Client: The target is single-strand DNA-binding protein from Herbiconiux: MSTRTITGNLPADPEQITVGSIQITKFRVIENTGDYWRGEWVAHDTPTTHFVEARFELGQNALGSLNKGDAVIVIGAEHTKSWGDDTNRQYGRVLQAHHIGLDLARAKSGTTITTPN

The starting binder is this nanobody: QVQLVESGGGLVQTGDSLRLSCAASGRSLSNYDRGWFRQAPGKERELVAAITNDGFQTYYADFAKGRFTISRDNAKNMLYLRMSSLKPEDTAVYYCAAWDIFGFGSPYNYPLYWGQGTQVTVSS

Predicted starting complex, target first:
């Protein structure tokens, strides 16, 4: 499990799911990536999609505060998640959020920040 | 197979402190979210506290906030619940639990393991 910092925008509103008795807020973060080529930034054709999960109070705050289009900074632990049966197993990377912030470097308008209770 | 065994319950008086432990065997639970539930006679089992696999985030039910502390030691495969300022309404069987959030299955079908429980009785 590795600590990662990512930035990007939400392509859709966060959603909440329940797993056992735990509620998890899920959202995607689209991060445009690229490389410098001859001194110019060249974006990759396919942006990097990060799948983020947030638990407990952080999850509730994200669900109530974040909307489609918001620019965010997420710090968390990345891990591999799997699903399916033994003959058709699927794998994916999930970022378990520790901190979620609005990215003021990329915000174009005012934003509302939910304060902790 | 995973086996969870609670310990540290007993009979105490109002205002006392008590520390519950949960030993896990069969596999390391360092990749599991963990929690404590309780069940009083005639009531449904309710979540008391939860902690993420890496310990970074915790949850407490309203009745536990400020009185109970959940913690874990992944190296020892242990889960703890420190309970202070105990009240008669805290009387219940306490169960430890684990969610395999990294497991094999759909994202919505995480396994849930349970211990057999330890009785806590708080007298007035």
């Amino acid at each position: 499990m590795s600590t990662r910092t990512i930035t990007g925008n939400l392509p859709a509103d966060p959603e909440q799911i329940t797993v056992g008795s735990i509620q998890i807020t899920k959202f995607r973060v689209i991060e445009n990536t690229g490389d410098y080529w001859r001194g110019e930034w060249v974006a990759h054709d396919t942006p990097t999609t990060h799948f983020v999960e947030a638990r407990f109070e952080l999850g509730q705050n994200a669900l109530g505060s974040l909307n489609k289009g918001d620019a965010v900074i997420v710090i968390g632990a990345e891990h591999t998640k799997s699903w399916g049966d033994d003959t058709n197993r699927q794998y994916g990377r999930v970022l378990q959020a520790h901190h979620i912030g609005l990215d003021l470097a990329r915000a174009k308008s005012g934003t509302t920040i939910t304060t902790p209770n | 197979q995973v086996q969870l065994v609670e310990s540290g319950g007993g009979l105490v008086q109002t205002g006392d402190s008590l520390r519950l432990s949960c030993a896990a065997s069969g596999r390391s639970l360092s990749n599991y979210d963990r929690g404590w539930f309780r069940q009083a006679p005639g009531k449904e089992r309710e979540l008391v506290a939860a902690i993420t696999n890496d310990g970074f985030q915790t949850y407490y039910a309203d009745f536990a906030k400020g009185r109970f502390t959940i913690s874990r030691d992944n190296a020892k495969n242990m889960l703890y619940l420190r309970m202070s300022s105990l009240k008669p309404e805290d009387t219940a069987v306490y169960y430890c639990a684990a969610w395999d959030i990294f497991g094999f299955g759909s994202p919505y079908n995480y396994p849930l393991y349970w211990g057999q429980g330890t009785q806590v009785t708080v007298s007035s």

How does it sit?

Consultant: The structures and binding effects are all model predictions, so experiments might show something different. Numbering is sequential along each chain, not by an antibody scheme.

The binder's CDR2 gathers around target Phe56 and hydrogen-bonds to target Gln96 and His98. In CDR1, Asp33 forms a salt bridge with target Arg55, while CDR3 stretches from target Val19 and Ile22 to His79 and Arg89. Each trial is compared with the reference, the best design so far.

Client: Trial 1 changes CDR3 isoleucine 101 to arginine, serine 106 to aspartate and tyrosine 108 to phenylalanine. The originals touch target Arg55, Trp83 (faintly) and Ile17, respectively.

Consultant: The set is predicted to be strongly deleterious. No reliable pose emerges. Arg101 might repel target Arg55, but no substitution can be singled out.

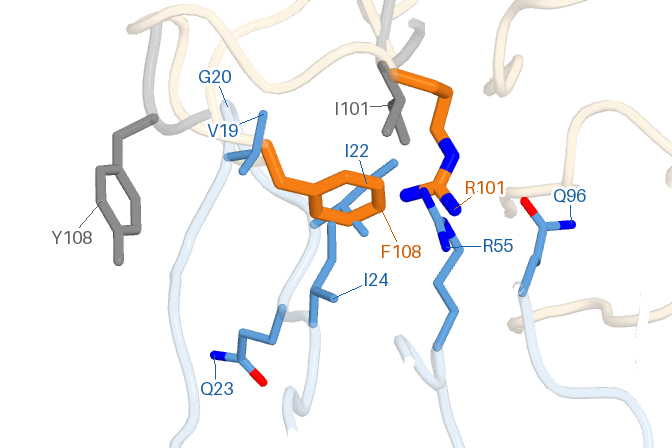
Isoleucine 101 to arginine and tyrosine 108 to phenylalanine, overlaid on the reference pose near target Val19 and Arg55, with old side chains gray, new ones orange and target residues blue. Each close-up shows one of several predicted models, with close polar atoms joined by dashes; only those that persist from model to model count as bonds in the text.

Client: Trial 2 changes aspartate 54 to glutamine in CDR2, where Asp54 hydrogen-bonds to target His98.

Consultant: This is expected to reduce affinity sharply. The binder cannot be placed with confidence, suggesting that the histidine prefers a short, negatively charged partner.

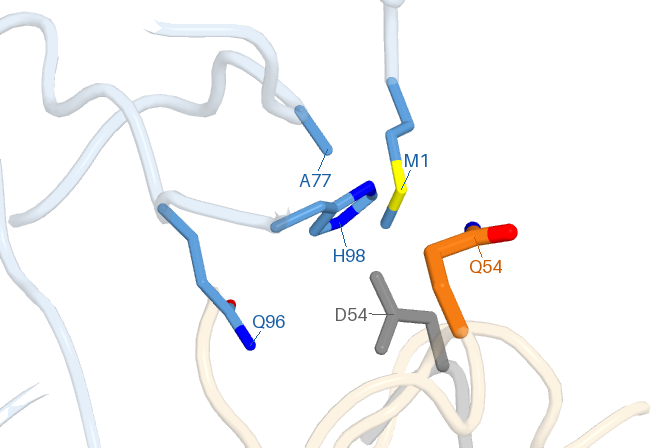
Aspartate 54 to glutamine, beside target Gln96 and His98.

Client: Trial 3 changes isoleucine 101 to threonine, phenylalanine 104 to methionine and glycine 105 to aspartate. Ile101 rests on target Arg55 and Phe104 on target Arg89; Gly105 has no regular partner.

Consultant: The prediction is neutral, so the reference stays. The new residues only brush the target, so the old contacts seem dispensable.

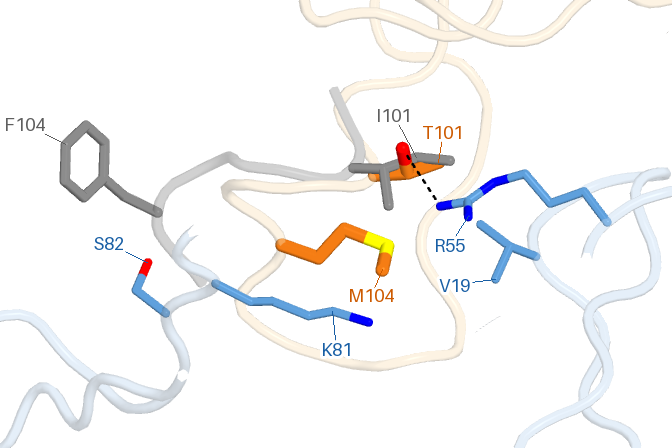
Isoleucine 101 to threonine and phenylalanine 104 to methionine, near target Arg55, Lys81 and Ser82.

Client: Trial 4 changes glutamine 57 to histidine in CDR2. Gln57 lies against target Phe56 and hydrogen-bonds to the backbone of target His98.

Consultant: It is expected to enhance affinity greatly, and becomes the reference. His57 keeps both interactions and adds packing against target Leu58 and His98. A flat, polar ring probably fills this spot better while preserving the hydrogen bond.

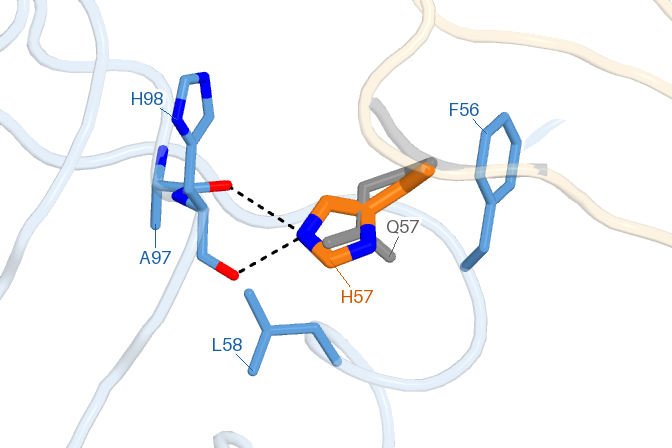
Glutamine 57 to histidine, among target Phe56, Leu58 and His98.

Client: Trial 5 changes aspartate 54 to tyrosine, isoleucine 101 to asparagine and glycine 103 to valine. Asp54 bonds to target His98; the others graze the target around Lys81.

Consultant: Together they are predicted to be highly deleterious. There is no dependable pose to inspect. Losing Asp54 is a plausible cause, given trial 2, though the others may contribute.

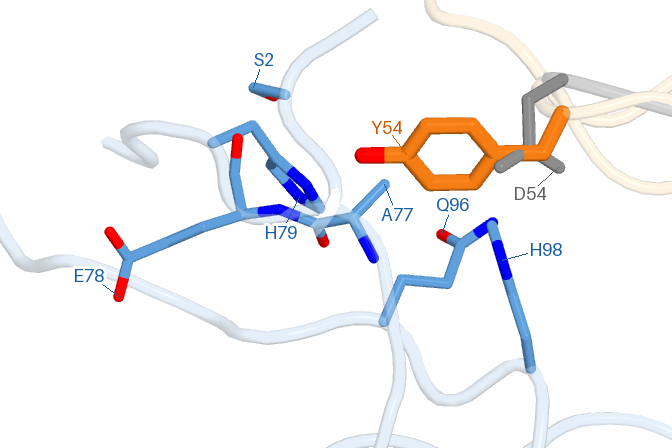
Aspartate 54 to tyrosine, overlaid on the reference pose near target His79, Gln96 and His98.

Client: Trial 6 changes glycine 103 to aspartate, phenylalanine 104 to leucine and glycine 105 to alanine. In this reference, Gly103 and Phe104 skim the target strand from Lys81 to Trp83, and Gly105 makes no lasting contact.

Consultant: The trio is predicted to be beneficial and is carried forward. Asp103 hydrogen-bonds to target Ser82 and forms a salt bridge with target Arg89. Leu104 lies against target Lys81 and pairs backbones with target Ser82, while Ala105 brushes target Trp83 and Gly84. Binder Tyr108 also regains target Ile17. Charge and backbone pairing may anchor the loop, but the credit belongs to the group.

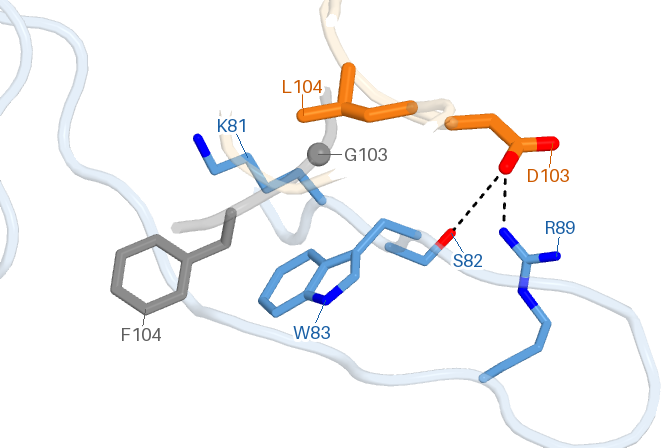
Glycine 103 to aspartate and phenylalanine 104 to leucine, beside target Lys81, Ser82 and Arg89.

Client: Trial 7 changes proline 107 to arginine. This CDR3 proline sits against target Trp83.

Consultant: Expect a large reduction in affinity. Arg107 finds no stable partner. Although binder Trp99 gains target Gly20, binder Phe37, Tyr108 and Tyr110 lose their packing on target Ser21, Ile17 and Val19, respectively. Proline's rigid ring may both fit the tryptophan and shape the loop.

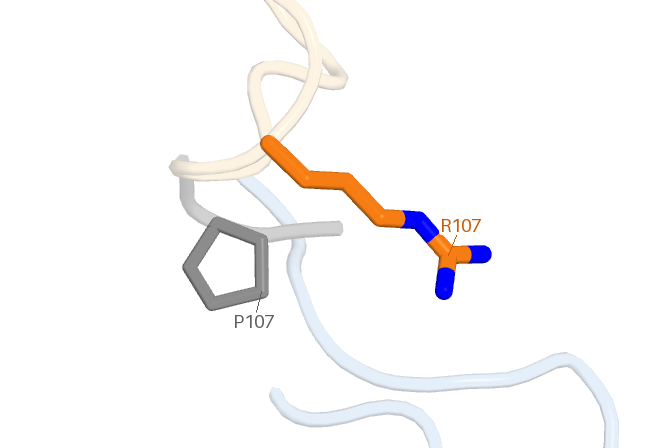
Proline 107 to arginine, with the old binder overlaid on the new pose.

Client: Trial 8 changes aspartate 33 to lysine, at the salt bridge with target Arg55.

Consultant: That is predicted to be severely deleterious, and leaves no trustworthy pose. Reversing the charge probably turns attraction into repulsion.

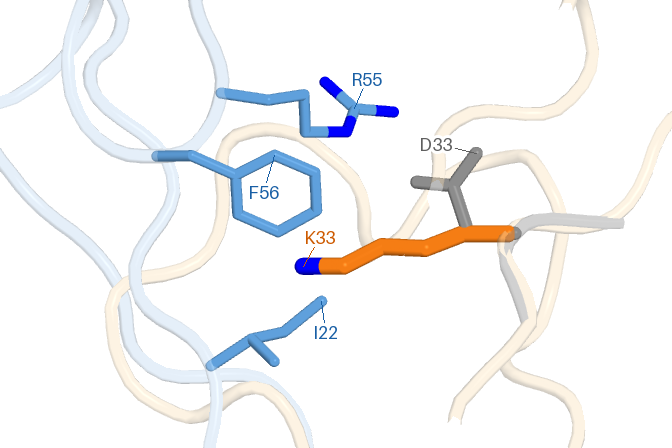
Aspartate 33 to lysine, overlaid on the reference pose near target Arg55 and Phe56.

Client: Trial 9 changes the binder's phenylalanine 56 to tyrosine, phenylalanine 102 to leucine and proline 107 to asparagine. The first contacts target His98 and His99, the second target His79, the third target Trp83.

Consultant: The combination is expected to reduce affinity. Tyr56 adds a hydrogen bond to target His99 and Leu102 retains the old contacts, but Asn107 leaves target Trp83, which binder Leu104 picks up. Binder Trp99 and Tyr108 lose target Val19 and Ile17. Disturbing CDR3 may outweigh the added bond.

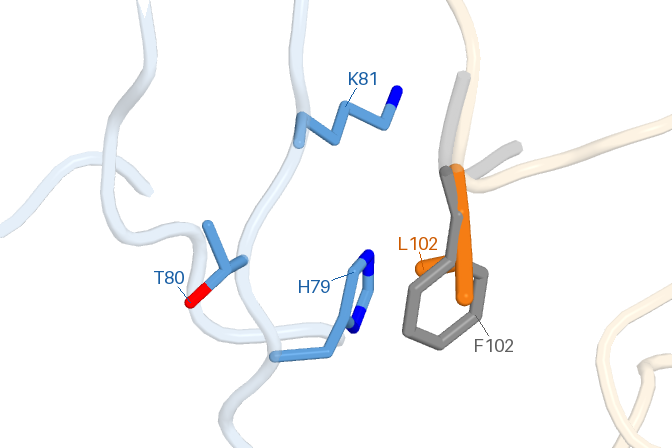
Phenylalanine 102 to leucine, beside target His79, Thr80 and Lys81.

Client: Trial 10 changes tyrosine 110 to proline in CDR3. Tyr110 packs against target Val19 and Ile24 and hydrogen-bonds to target Glu53 and Lys81.

Consultant: A deleterious effect is predicted. Pro110 retains only target Val19, though binder Leu104 gains a backbone bond with target Gly84. Proline lacks tyrosine's reach and hydroxyl, which likely explains the cost.

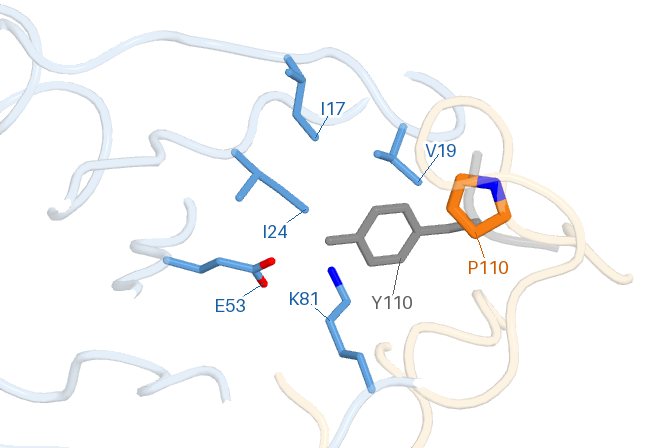
Tyrosine 110 to proline, near target Val19, Ile24, Glu53 and Lys81.

Client: Trial 11 changes proline 107 to leucine, again opposite target Trp83.

Consultant: Affinity is expected to fall steeply. Leu107 does not hold the target, although binder Leu104 reaches target Trp83 and the backbone of binder Ile101 bonds to target Lys81. Hydrophobicity alone apparently cannot replace proline's shape.

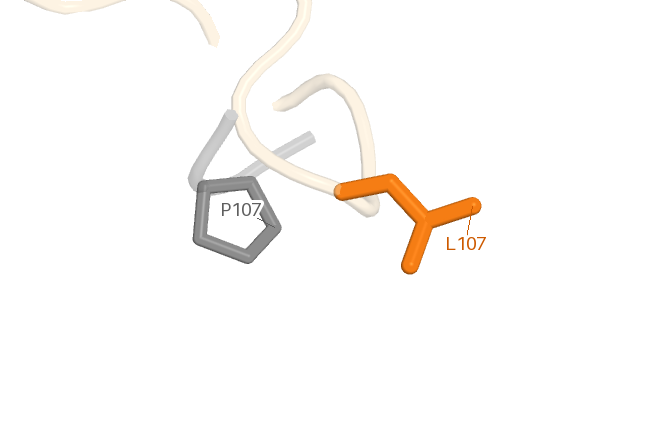
Proline 107 to leucine, with the old binder overlaid on the new pose.

Client: Trial 12 changes only phenylalanine 56 to tyrosine, the CDR2 ring against target His98 and His99.

Consultant: Alone, it is predicted to be beneficial, and it joins the reference. Tyr56 keeps the packing and hydrogen-bonds to target His99, while binder Trp99 gains target Gly20. The extra hydroxyl probably suits these polar rings, a benefit apparently masked by the other substitutions in trial 9.

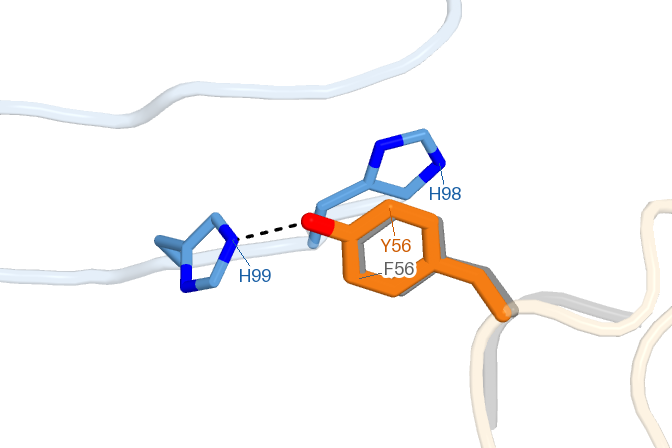
Phenylalanine 56 to tyrosine, against target His98 and His99.

Client: Trial 13 changes proline 107 to asparagine by itself, at the contact with target Trp83.

Consultant: It is expected to reduce affinity. Like arginine and leucine, asparagine makes no persistent contact, again suggesting a need for proline's ring.

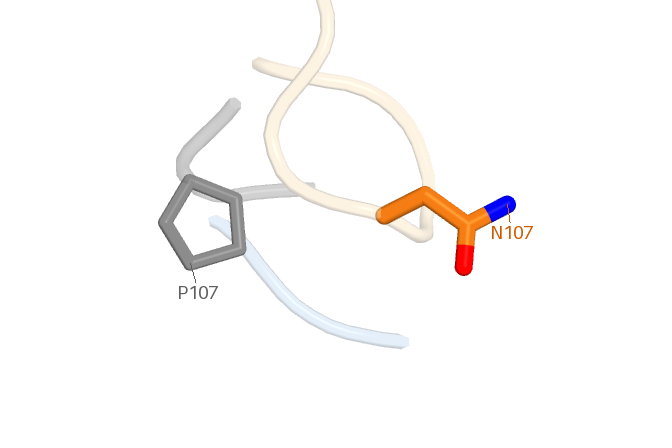
Proline 107 to asparagine, with the old binder overlaid on the new pose.

Client: Trial 14 changes alanine 105 to glycine, serine 106 to aspartate and tyrosine 110 to proline. The first two lightly touch the target around Trp83; Tyr110 engages target Val19, Ile24, Glu53 and Lys81.

Consultant: The predicted effect is strongly deleterious. None of the replacements stays in contact. Losing Tyr110 probably matters, given trial 10.

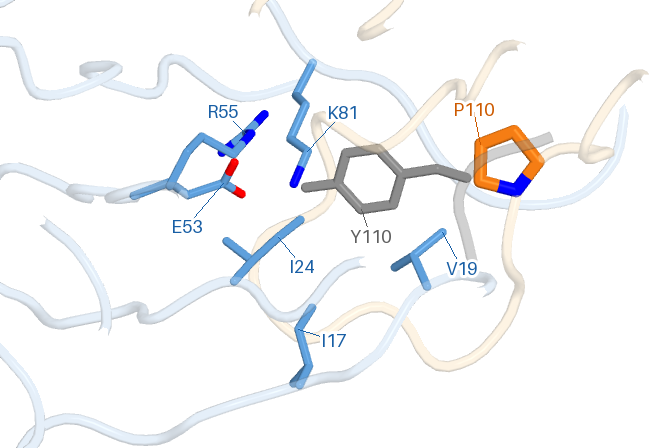
Tyrosine 110 to proline, near target Val19, Glu53 and Lys81.

Client: Trial 15 changes asparagine 53 to serine in CDR2. Asn53 hydrogen-bonds to target Gln96.

Consultant: This is expected to reduce affinity greatly. Ser53 merely grazes target His79 and Gln96, and is probably too short for the bond. Binder Trp99 also loses its bond to target Val19, and binder Pro107 and Tyr110 their packing on target Trp83 and Val19, so Asn53 may help position CDR3.

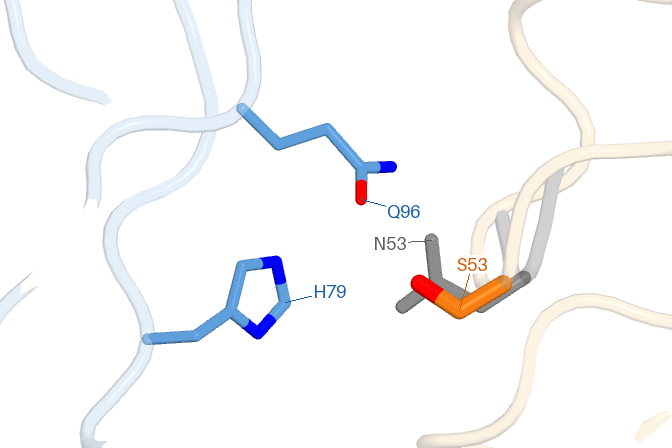
Asparagine 53 to serine, beside target His79 and Gln96.

Client: Trial 16 changes tyrosine 110 to proline alone, now with Tyr56 present. Tyr110 still contacts target Val19, Ile24, Glu53 and Lys81.

Consultant: Here it is predicted to be highly deleterious. Pro110 keeps none of those contacts, so this substitution could account for trial 14. The contacts do not show why it detaches more completely than in trial 10.

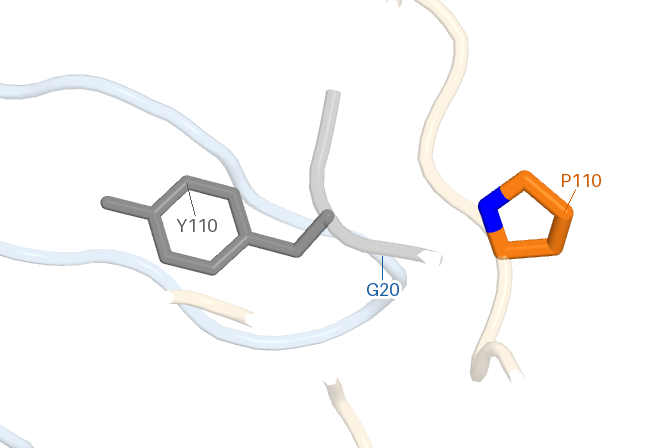
Tyrosine 110 to proline, near target Gly20.

Client: Which design is best overall?

Consultant: The one from trial 12, with Tyr56, His57, Asp103, Leu104 and Ala105, whose predicted affinity is far better than the start's: QVQLVESGGGLVQTGDSLRLSCAASGRSLSNYDRGWFRQAPGKERELVAAITNDGYHTYYADFAKGRFTISRDNAKNMLYLRMSSLKPEDTAVYYCAAWDIFDLASPYNYPLYWGQGTQVTVSS

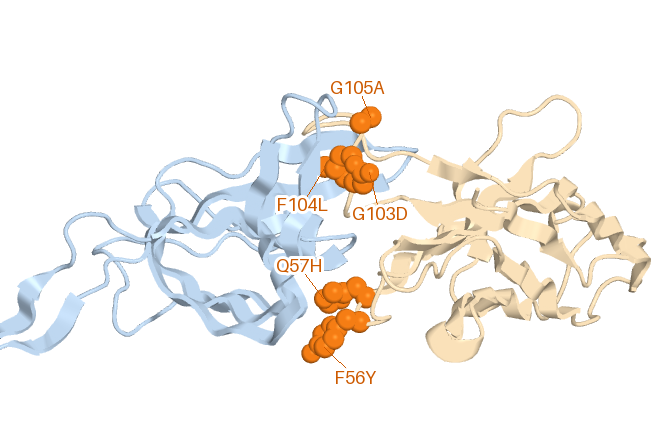
The final complex, with the target pale blue, the binder pale orange and the substituted side chains as orange spheres.

Client: What does this target want from a binder?

Consultant: The predictions favor aspartates at binder positions 33 and 54, facing target Arg55 and His98, and asparagine at 53 for target Gln96. They favor rings that both pack and hydrogen-bond: Tyr56 at target His99, His57 among target Phe56, Leu58 and His98, and Tyr110 spanning target Val19, Ile24, Glu53 and Lys81. CDR3 fares best with Pro107 against target Trp83, and with Asp103, Leu104 and Ala105 as a group near target Ser82 and Arg89. The predictions argue against reversing the charge at 33, shortening Asn53, replacing Asp54 or Pro107, and putting proline at 110.